# Substitutions in a minibinder against a dinitrogenase iron-molybdenum cofactor biosynthesis domain-containing protein

Target, from Propionispora: MPFRVAVASDDGRLINRHFAKTEQFWIFKLVDGRFYLDEVRDVQPVAYDNHQEKLLRIVEGIEDCGMAVASEIGPGAAVIMGQKGMEPFVTGDTVEEALARIAWRQQKNYIAMHAEKRARQNCIRIFK

Starting binder: EKEIEKLLESLGFYPDSPSGKHAKKILKVYSEEGIDISDISDEALEKTLNRLNADDDYSFADDDDDEGFDFTDEDKLMAIKMFLKIVQFRLELQ

Computed backbone of the complex, before any changes:
């Protein structure tokens, strides 16, 4: 299965929606180092007994994605994503910019996994 | 500590946003405890949670996303881990 990213957006161009409030997710799949739009999935406005159930249903609707991108992701959504093995990413960039960065990391991680043990060095440099 | 704020801003976090505030508090604990940003071991996460629990100004809950969410200690550890992963990804892009 190709790696998929769910993007919270009104128009598929700007990452402009809060994860818990978005009306739709734009689903992109990674093929040969580039993302292509797969589909747009509507988030149904359904009354729930509690906010935790609402967040769970949202994550379940995109659980085929390895990553979810929004302009904001709260701690509750982040917890559910972690439980499902989905990585959250918060950014205010354009969709194109964010997807390019994700594609670059995916290619870099593939190379690093086979060749080197250096992925942590940049993070270490920031904190002594 | 000003280094942390400058870092988050350079990474595209809005300092006053909910996620930016969580990341800032977590990174402040990491700096004060001397924990490597790459360290997401249970020990590092537990130290961080203990420090955040002692911080009167910090709350895991946020009105827009988490009202009514009952955070267990395991949930809080996962939240800390997830925000650290967001920061780590931004750093990898530098």
């Amino acid at each position: 299965m190709p790696f998929r990213v769910a993007v919270a957006s009104d128009d598929g161009r700007l990452i402009n929606r809060h994860f818990a409030k978005t009306e739709q997710f734009w689903i992109f799949k990674l093929v040969d180092g580039r993302f292509y739009l797969d589909e747009v999935r509507d988030v149904q406005p359904v009354a729930y007994d509690n906010h935790q159930e609402k967040l769970l249903r949202i994550v379940e609707g995109i659980e085929d994605c390895g990553m979810a991108v929004a302009s904001e992701i709260g701690p509750g959504a982040a917890v559910i994503m972690g439980q499902k093995g989905m990585e959250p990413f918060v950014t205010g960039d354009t969709v194109e910019e964010a997807l390019a960065r994700i594609a670059w990391r995916q290619q870099k991680n593939y190379i690093a996994m086979h060749a080197e043990k250096r992925a942590r060095q940049n993070c270490i440099r920031i904190f002594k | 500590e000003k280094e942390i704020e400058k870092l988050l801003e350079s990474l595209g976090f809005y300092p006053d946003s909910p996620s930016g505030k969580h990341a800032k508090k977590i990174l402040k604990v990491y700096s004060e405890e001397g924990i490597d940003i790459s360290d997401i071991s249970d020990e590092a996460l537990e130290k961080t949670l203990n420090r955040l629990n002692a911080d009167d100004d910090y709350s895991f809950a946020d009105d827009d996303d988490d009202e009514g969410f009952d955070f267990t200690d395991e949930d809080k550890l996962m939240a800390i881990k997830m925000f650290l992963k967001i920061v780590q990804f931004r750093l990898e892009l530098q």

All structures and effects on binding here are a model's predictions, and none was measured.

## Step 1: D62N, E92K, L93M

Binder loop residue D62 grazed target G74 and P75. In helix 4, E92 brushed target W104, R105 and K108, and L93 rested on target R101. The substitutions were predicted to leave binding essentially unchanged. K92 lost contact while M93 added target F89, so small effects may have cancelled. The starting design remained the running best.

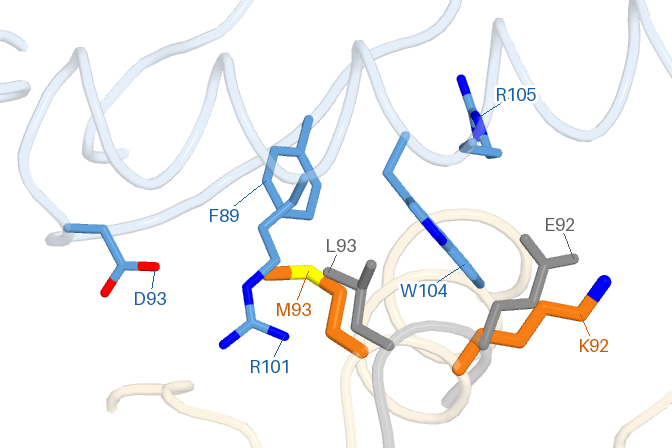
L93M and E92K near target F89, R101, W104 and R105, with old side chains gray, new ones orange and target residues blue. In every panel, a dashed line is a polar contact in that particular model; the text follows the consensus of the predictions, so the two can differ.

## Step 2: L7M, I37V, I86E

Binder L7 in helix 1 grazed target I126, loop residue I37 touched target C123, and I86 in helix 4 lay against target P88, F89 and V90. The model flagged an affinity loss, and the set was dropped. E86 hydrogen-bonded to the target V90 backbone but left P88, and the other two positions lost their former partners. A carboxylate probably suited that nonpolar patch poorly.

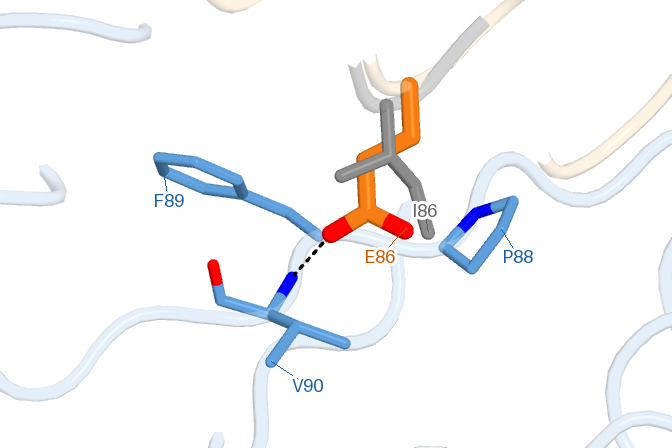
I86E beside target P88, F89 and V90.

## Step 3: I4V, S31K

Neither binder I4 in helix 1 nor S31 in helix 2 touched the target steadily. For predicted binding, the pair was beneficial, and it became the running best. The new side chains made no steady contact either, so the interface did not explain the gain.

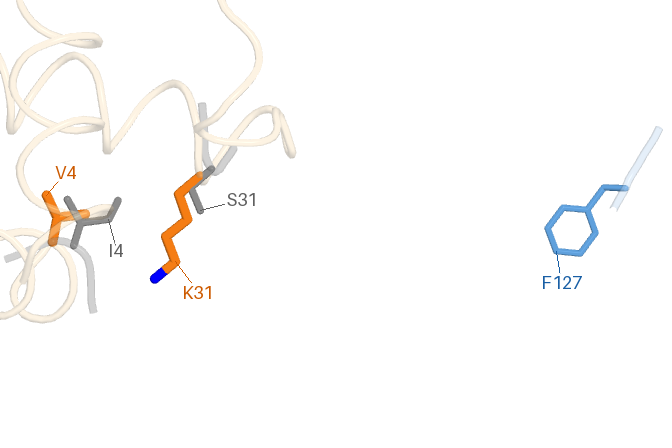
S31K and I4V, with target F127.

## Step 4: D62Q, M82N, F89E

Binder D62 skimmed target P75. In helix 4, M82 covered target A78, G82 and P88, while binder F89 nestled among target M67, F89, R101, I102 and R105. The substitutions greatly weakened predicted binding and were discarded. The model could no longer place the binder reliably, plausibly because two hydrophobic contacts had turned polar at once.

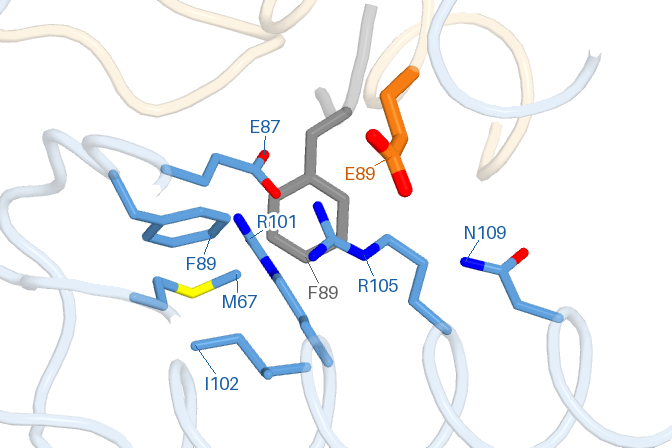
F89E among target M67, F89, R101, I102 and R105.

## Step 5: F71D, L93P

Binder loop residue F71 lay over target P75, G76 and V79, and L93 touched target R101 and W104. The prediction flagged a large affinity loss, so neither was kept. No convincing complex emerged. Aspartate removed an aromatic surface, and proline may have disrupted the end of helix 4.

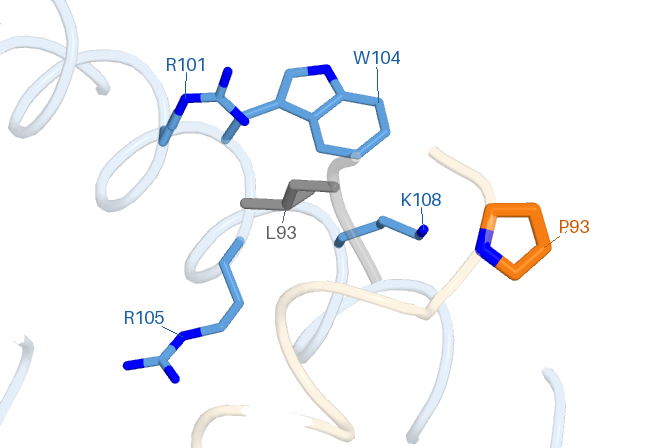
L93P, laid onto the earlier pose, near target R101, W104, R105 and K108.

## Step 6: K85R, F89L

In helix 4, binder K85 grazed target E87, and binder F89 occupied the site around target M67 and I102. For computed binding, the pair was inconsequential, and it was not adopted. R85 formed a salt bridge with target E87 but approached the like-charged target R105. L89 touched only target P88 and F89, suggesting that a smaller hydrophobe could serve here.

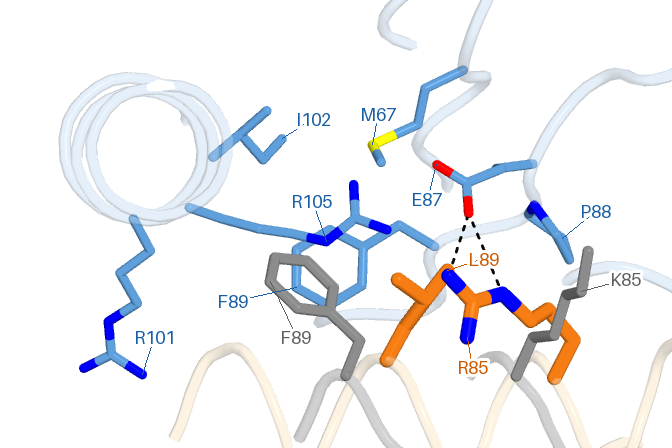
F89L and K85R near target M67, E87, P88, F89 and R105.

## Step 7: D66Y, F71Y, L93H

Binder loop residue D66 brushed target H51, F71 covered target P75, G76 and V79, and L93 met target R101 and W104. The trio weakened modelled binding and was set aside. Y66 leaned on target H51, H93 kept its partners, and Y71 added a hydrogen bond to the target G76 backbone. However, binder F69 lost target L55, so the tyrosines may have displaced the loop.

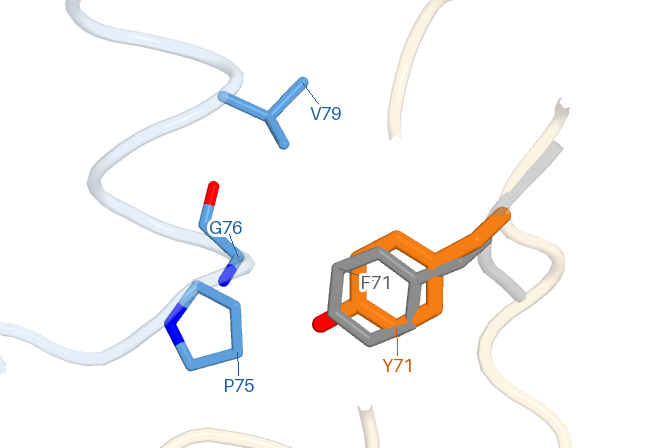
F71Y over target P75, G76 and V79.

## Step 8: D66L, M82S, R90L

Binder D66 skimmed target H51, and M82 covered target A78, G82 and P88. R90, in helix 4, touched target F89 and hydrogen-bonded to the target V90 backbone. The model flagged a large affinity loss, and the running best stood. The binding arrangement became uncertain. Serine could hardly fill methionine's space, and leucine's side chain cannot hydrogen-bond, so either may have contributed.

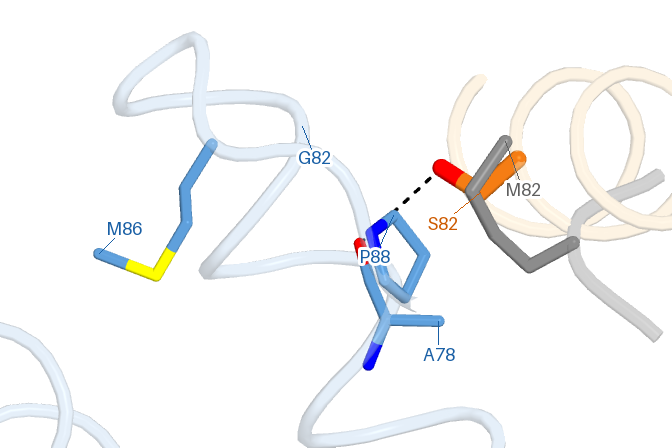
M82S beside target A78, G82, M86 and P88.

## Step 9: A79E, I86V

In helix 4, binder A79 lightly touched target P75 and V79, and I86 sat on target P88 and F89. For predicted binding, the pair was very harmful, and it was rejected. No reliable placement was found. Glutamate probably brought bulk and charge into a tight nonpolar space, though the shorter valine could also have mattered.

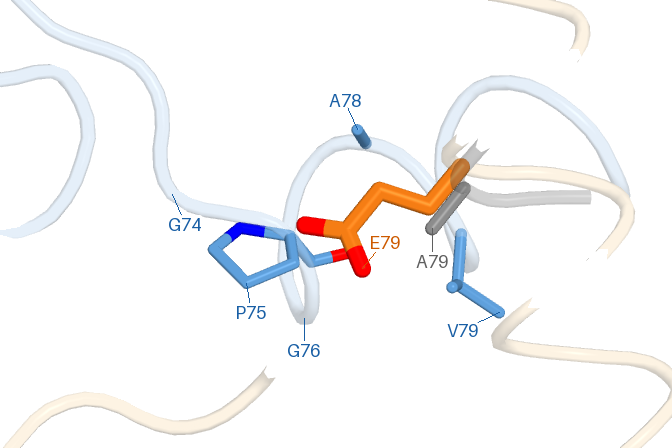
A79E, laid onto the earlier pose, near target P75, A78 and V79.

## Step 10: M78L, F89W, Q94N

Binder M78 in helix 4 touched target V79 and G82, binder F89 lay by target M67 and I102, and terminal Q94 had no steady partner. The substitutions were computed to weaken binding and were not retained. L78 added target Q83 and W89 hydrogen-bonded to target E87, but binder I86 lost target F89. The larger ring may have disturbed neighboring packing.

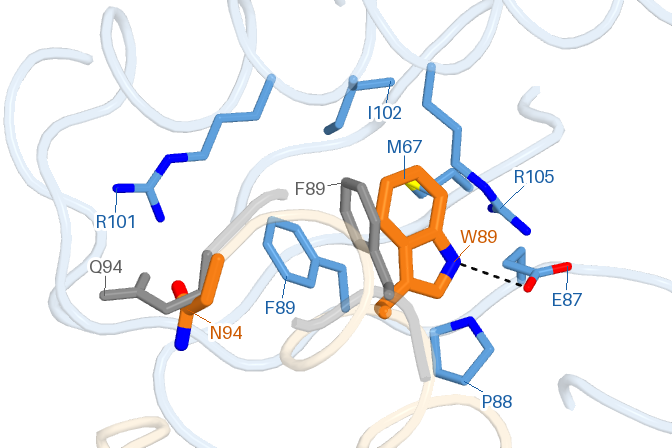
F89W and Q94N, with target M67, E87, F89, I102 and R105.

## Step 11: L7F, S19T, D42E

Binder S19 in helix 2 hydrogen-bonded to target E72 through both backbone and side chain. L7 and D42, in helices 1 and 3, had no steady partners. The prediction flagged an affinity gain, making this the running best. T19 kept those bonds, added one to the target I73 backbone and touched target V90, while binder E92 paired with target R105. Threonine's extra methyl group offered a plausible explanation, since F7 and E42 made no steady contact, but it was not tested alone.

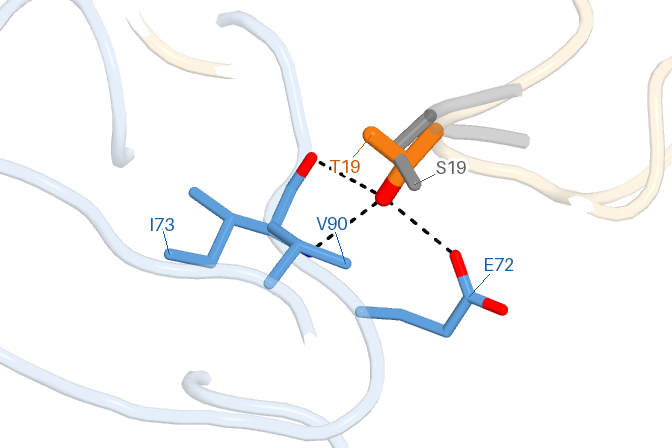
S19T beside target E72, I73 and V90.

## Step 12: S17Y, F69Y

In the binder's loops, S17 grazed target E72, and F69 fitted among target Q52, L55, G76, V79 and I80. For modelled binding, the pair was harmful, and it was dropped. Y17 leaned on target E72, but Y69 lost target V79 and I80. Its hydroxyl probably fitted poorly in this largely nonpolar pocket.

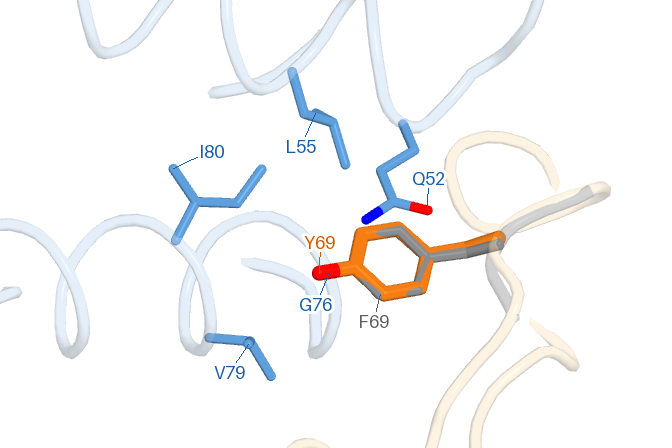
F69Y among target Q52, L55, G76, V79 and I80.

## Step 13: F71D, L93W

Binder F71 covered target P75, G76 and V79, while L93 touched target F89, R101 and W104. The pair weakened predicted binding and was not kept. D71 lost steady contact, W93 lost target F89, and binder F69 slipped off target L55, suggesting that F71 helped seat the loop. The milder loss than in step 5 hinted that proline had done additional damage there.

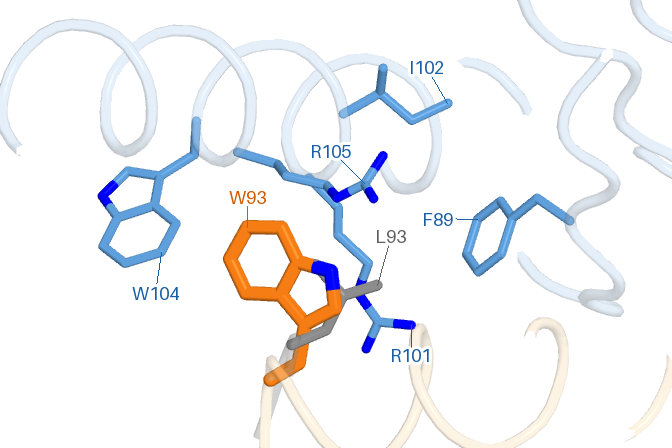
L93W near target F89, R101, W104 and R105.

## Step 14: P18R, F69Q

Binder loop residue P18 rested on target E72, and F69 filled the pocket by target L55. The model flagged an affinity loss, and the pair was discarded. R18 moved to target H18, near the like-charged target K21, while Q69 retained only target Q52. As in step 12, polarity at position 69 appeared to cost hydrophobic packing.

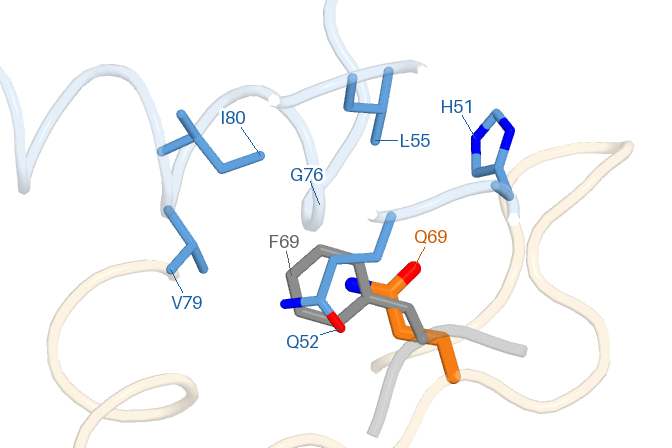
F69Q near target Q52, L55, V79 and I80.

## Step 15: D36E, S38D, F89L

Binder loop residues D36 and S38 had no steady partners, and binder F89 touched target M67, F89 and R105. For predicted binding, the set was inconsequential, and the running best stayed. E36 and D38 remained unengaged, and L89 lost only target M67. Leucine again seemed tolerable.

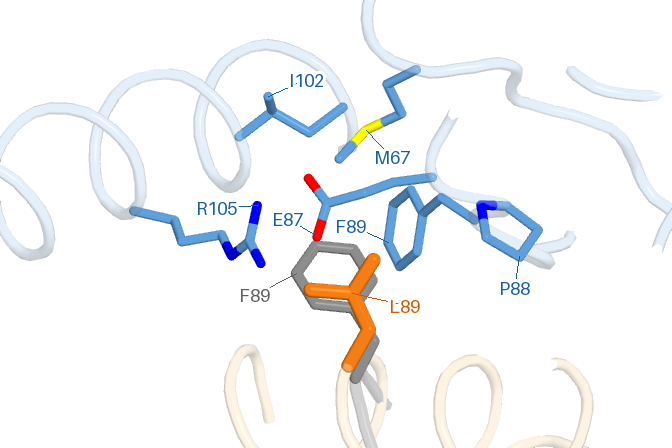
F89L near target M67, F89 and R105.

## Step 16: D36E, S38D, D70N

Binder D36 and S38 lacked steady contacts, and loop residue D70 brushed target Q52. The substitutions left expected binding about the same and were not adopted. D38 formed a salt bridge with target R120, while binder D65 lost its backbone bond to target H51. That bridge was absent in step 15, so it was probably marginal.

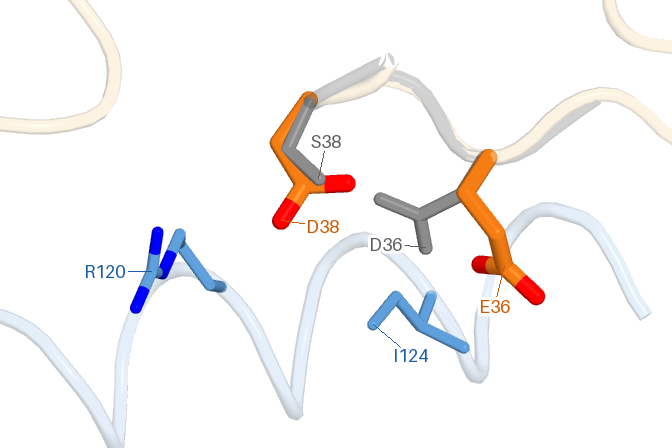
D36E and S38D near target R120 and I124, with the old binder laid onto the new pose.

## What the target wants from a binder

The best design came from step 11 and carried I4V, L7F, S19T, S31K and D42E. Its predicted binding was far better than the start's, with a confidently modelled interface.

Final binder: EKEVEKFLESLGFYPDSPTGKHAKKILKVYKEEGIDISDISEEALEKTLNRLNADDDYSFADDDDDEGFDFTDEDKLMAIKMFLKIVQFRLELQ

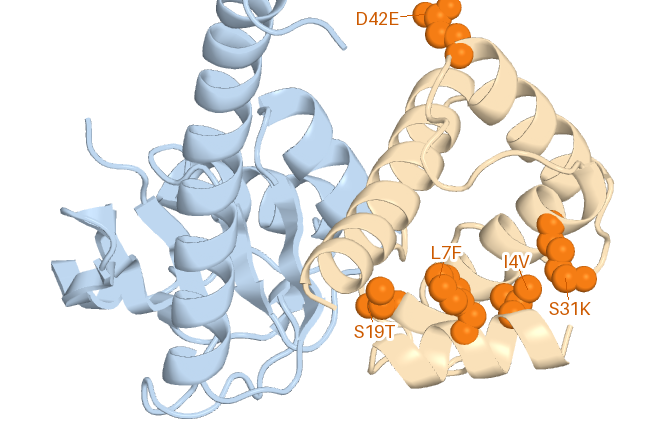
The final complex, with the target pale blue, the binder pale orange and the substituted side chains as orange spheres.

The predictions favored phenylalanines at binder positions 69 and 71, covering target L55, P75, G76, V79 and I80. Along helix 4, they favored hydrophobic M78, M82, I86 and L93, a small residue at 79, and phenylalanine or leucine at 89. Polar contacts completed the interface: binder T19 with target E72 and I73, binder R90 with the target V90 backbone, and binder E92 with target R105 and K108.

Because substitutions came in groups, these preferences remain inferences. The predictions argued against polar or charged replacements at binder positions 69, 71, 79, 82 and 86, glutamate or tryptophan at 89, and proline at 93. They also discouraged trading nonpolar packing for a new hydrogen bond.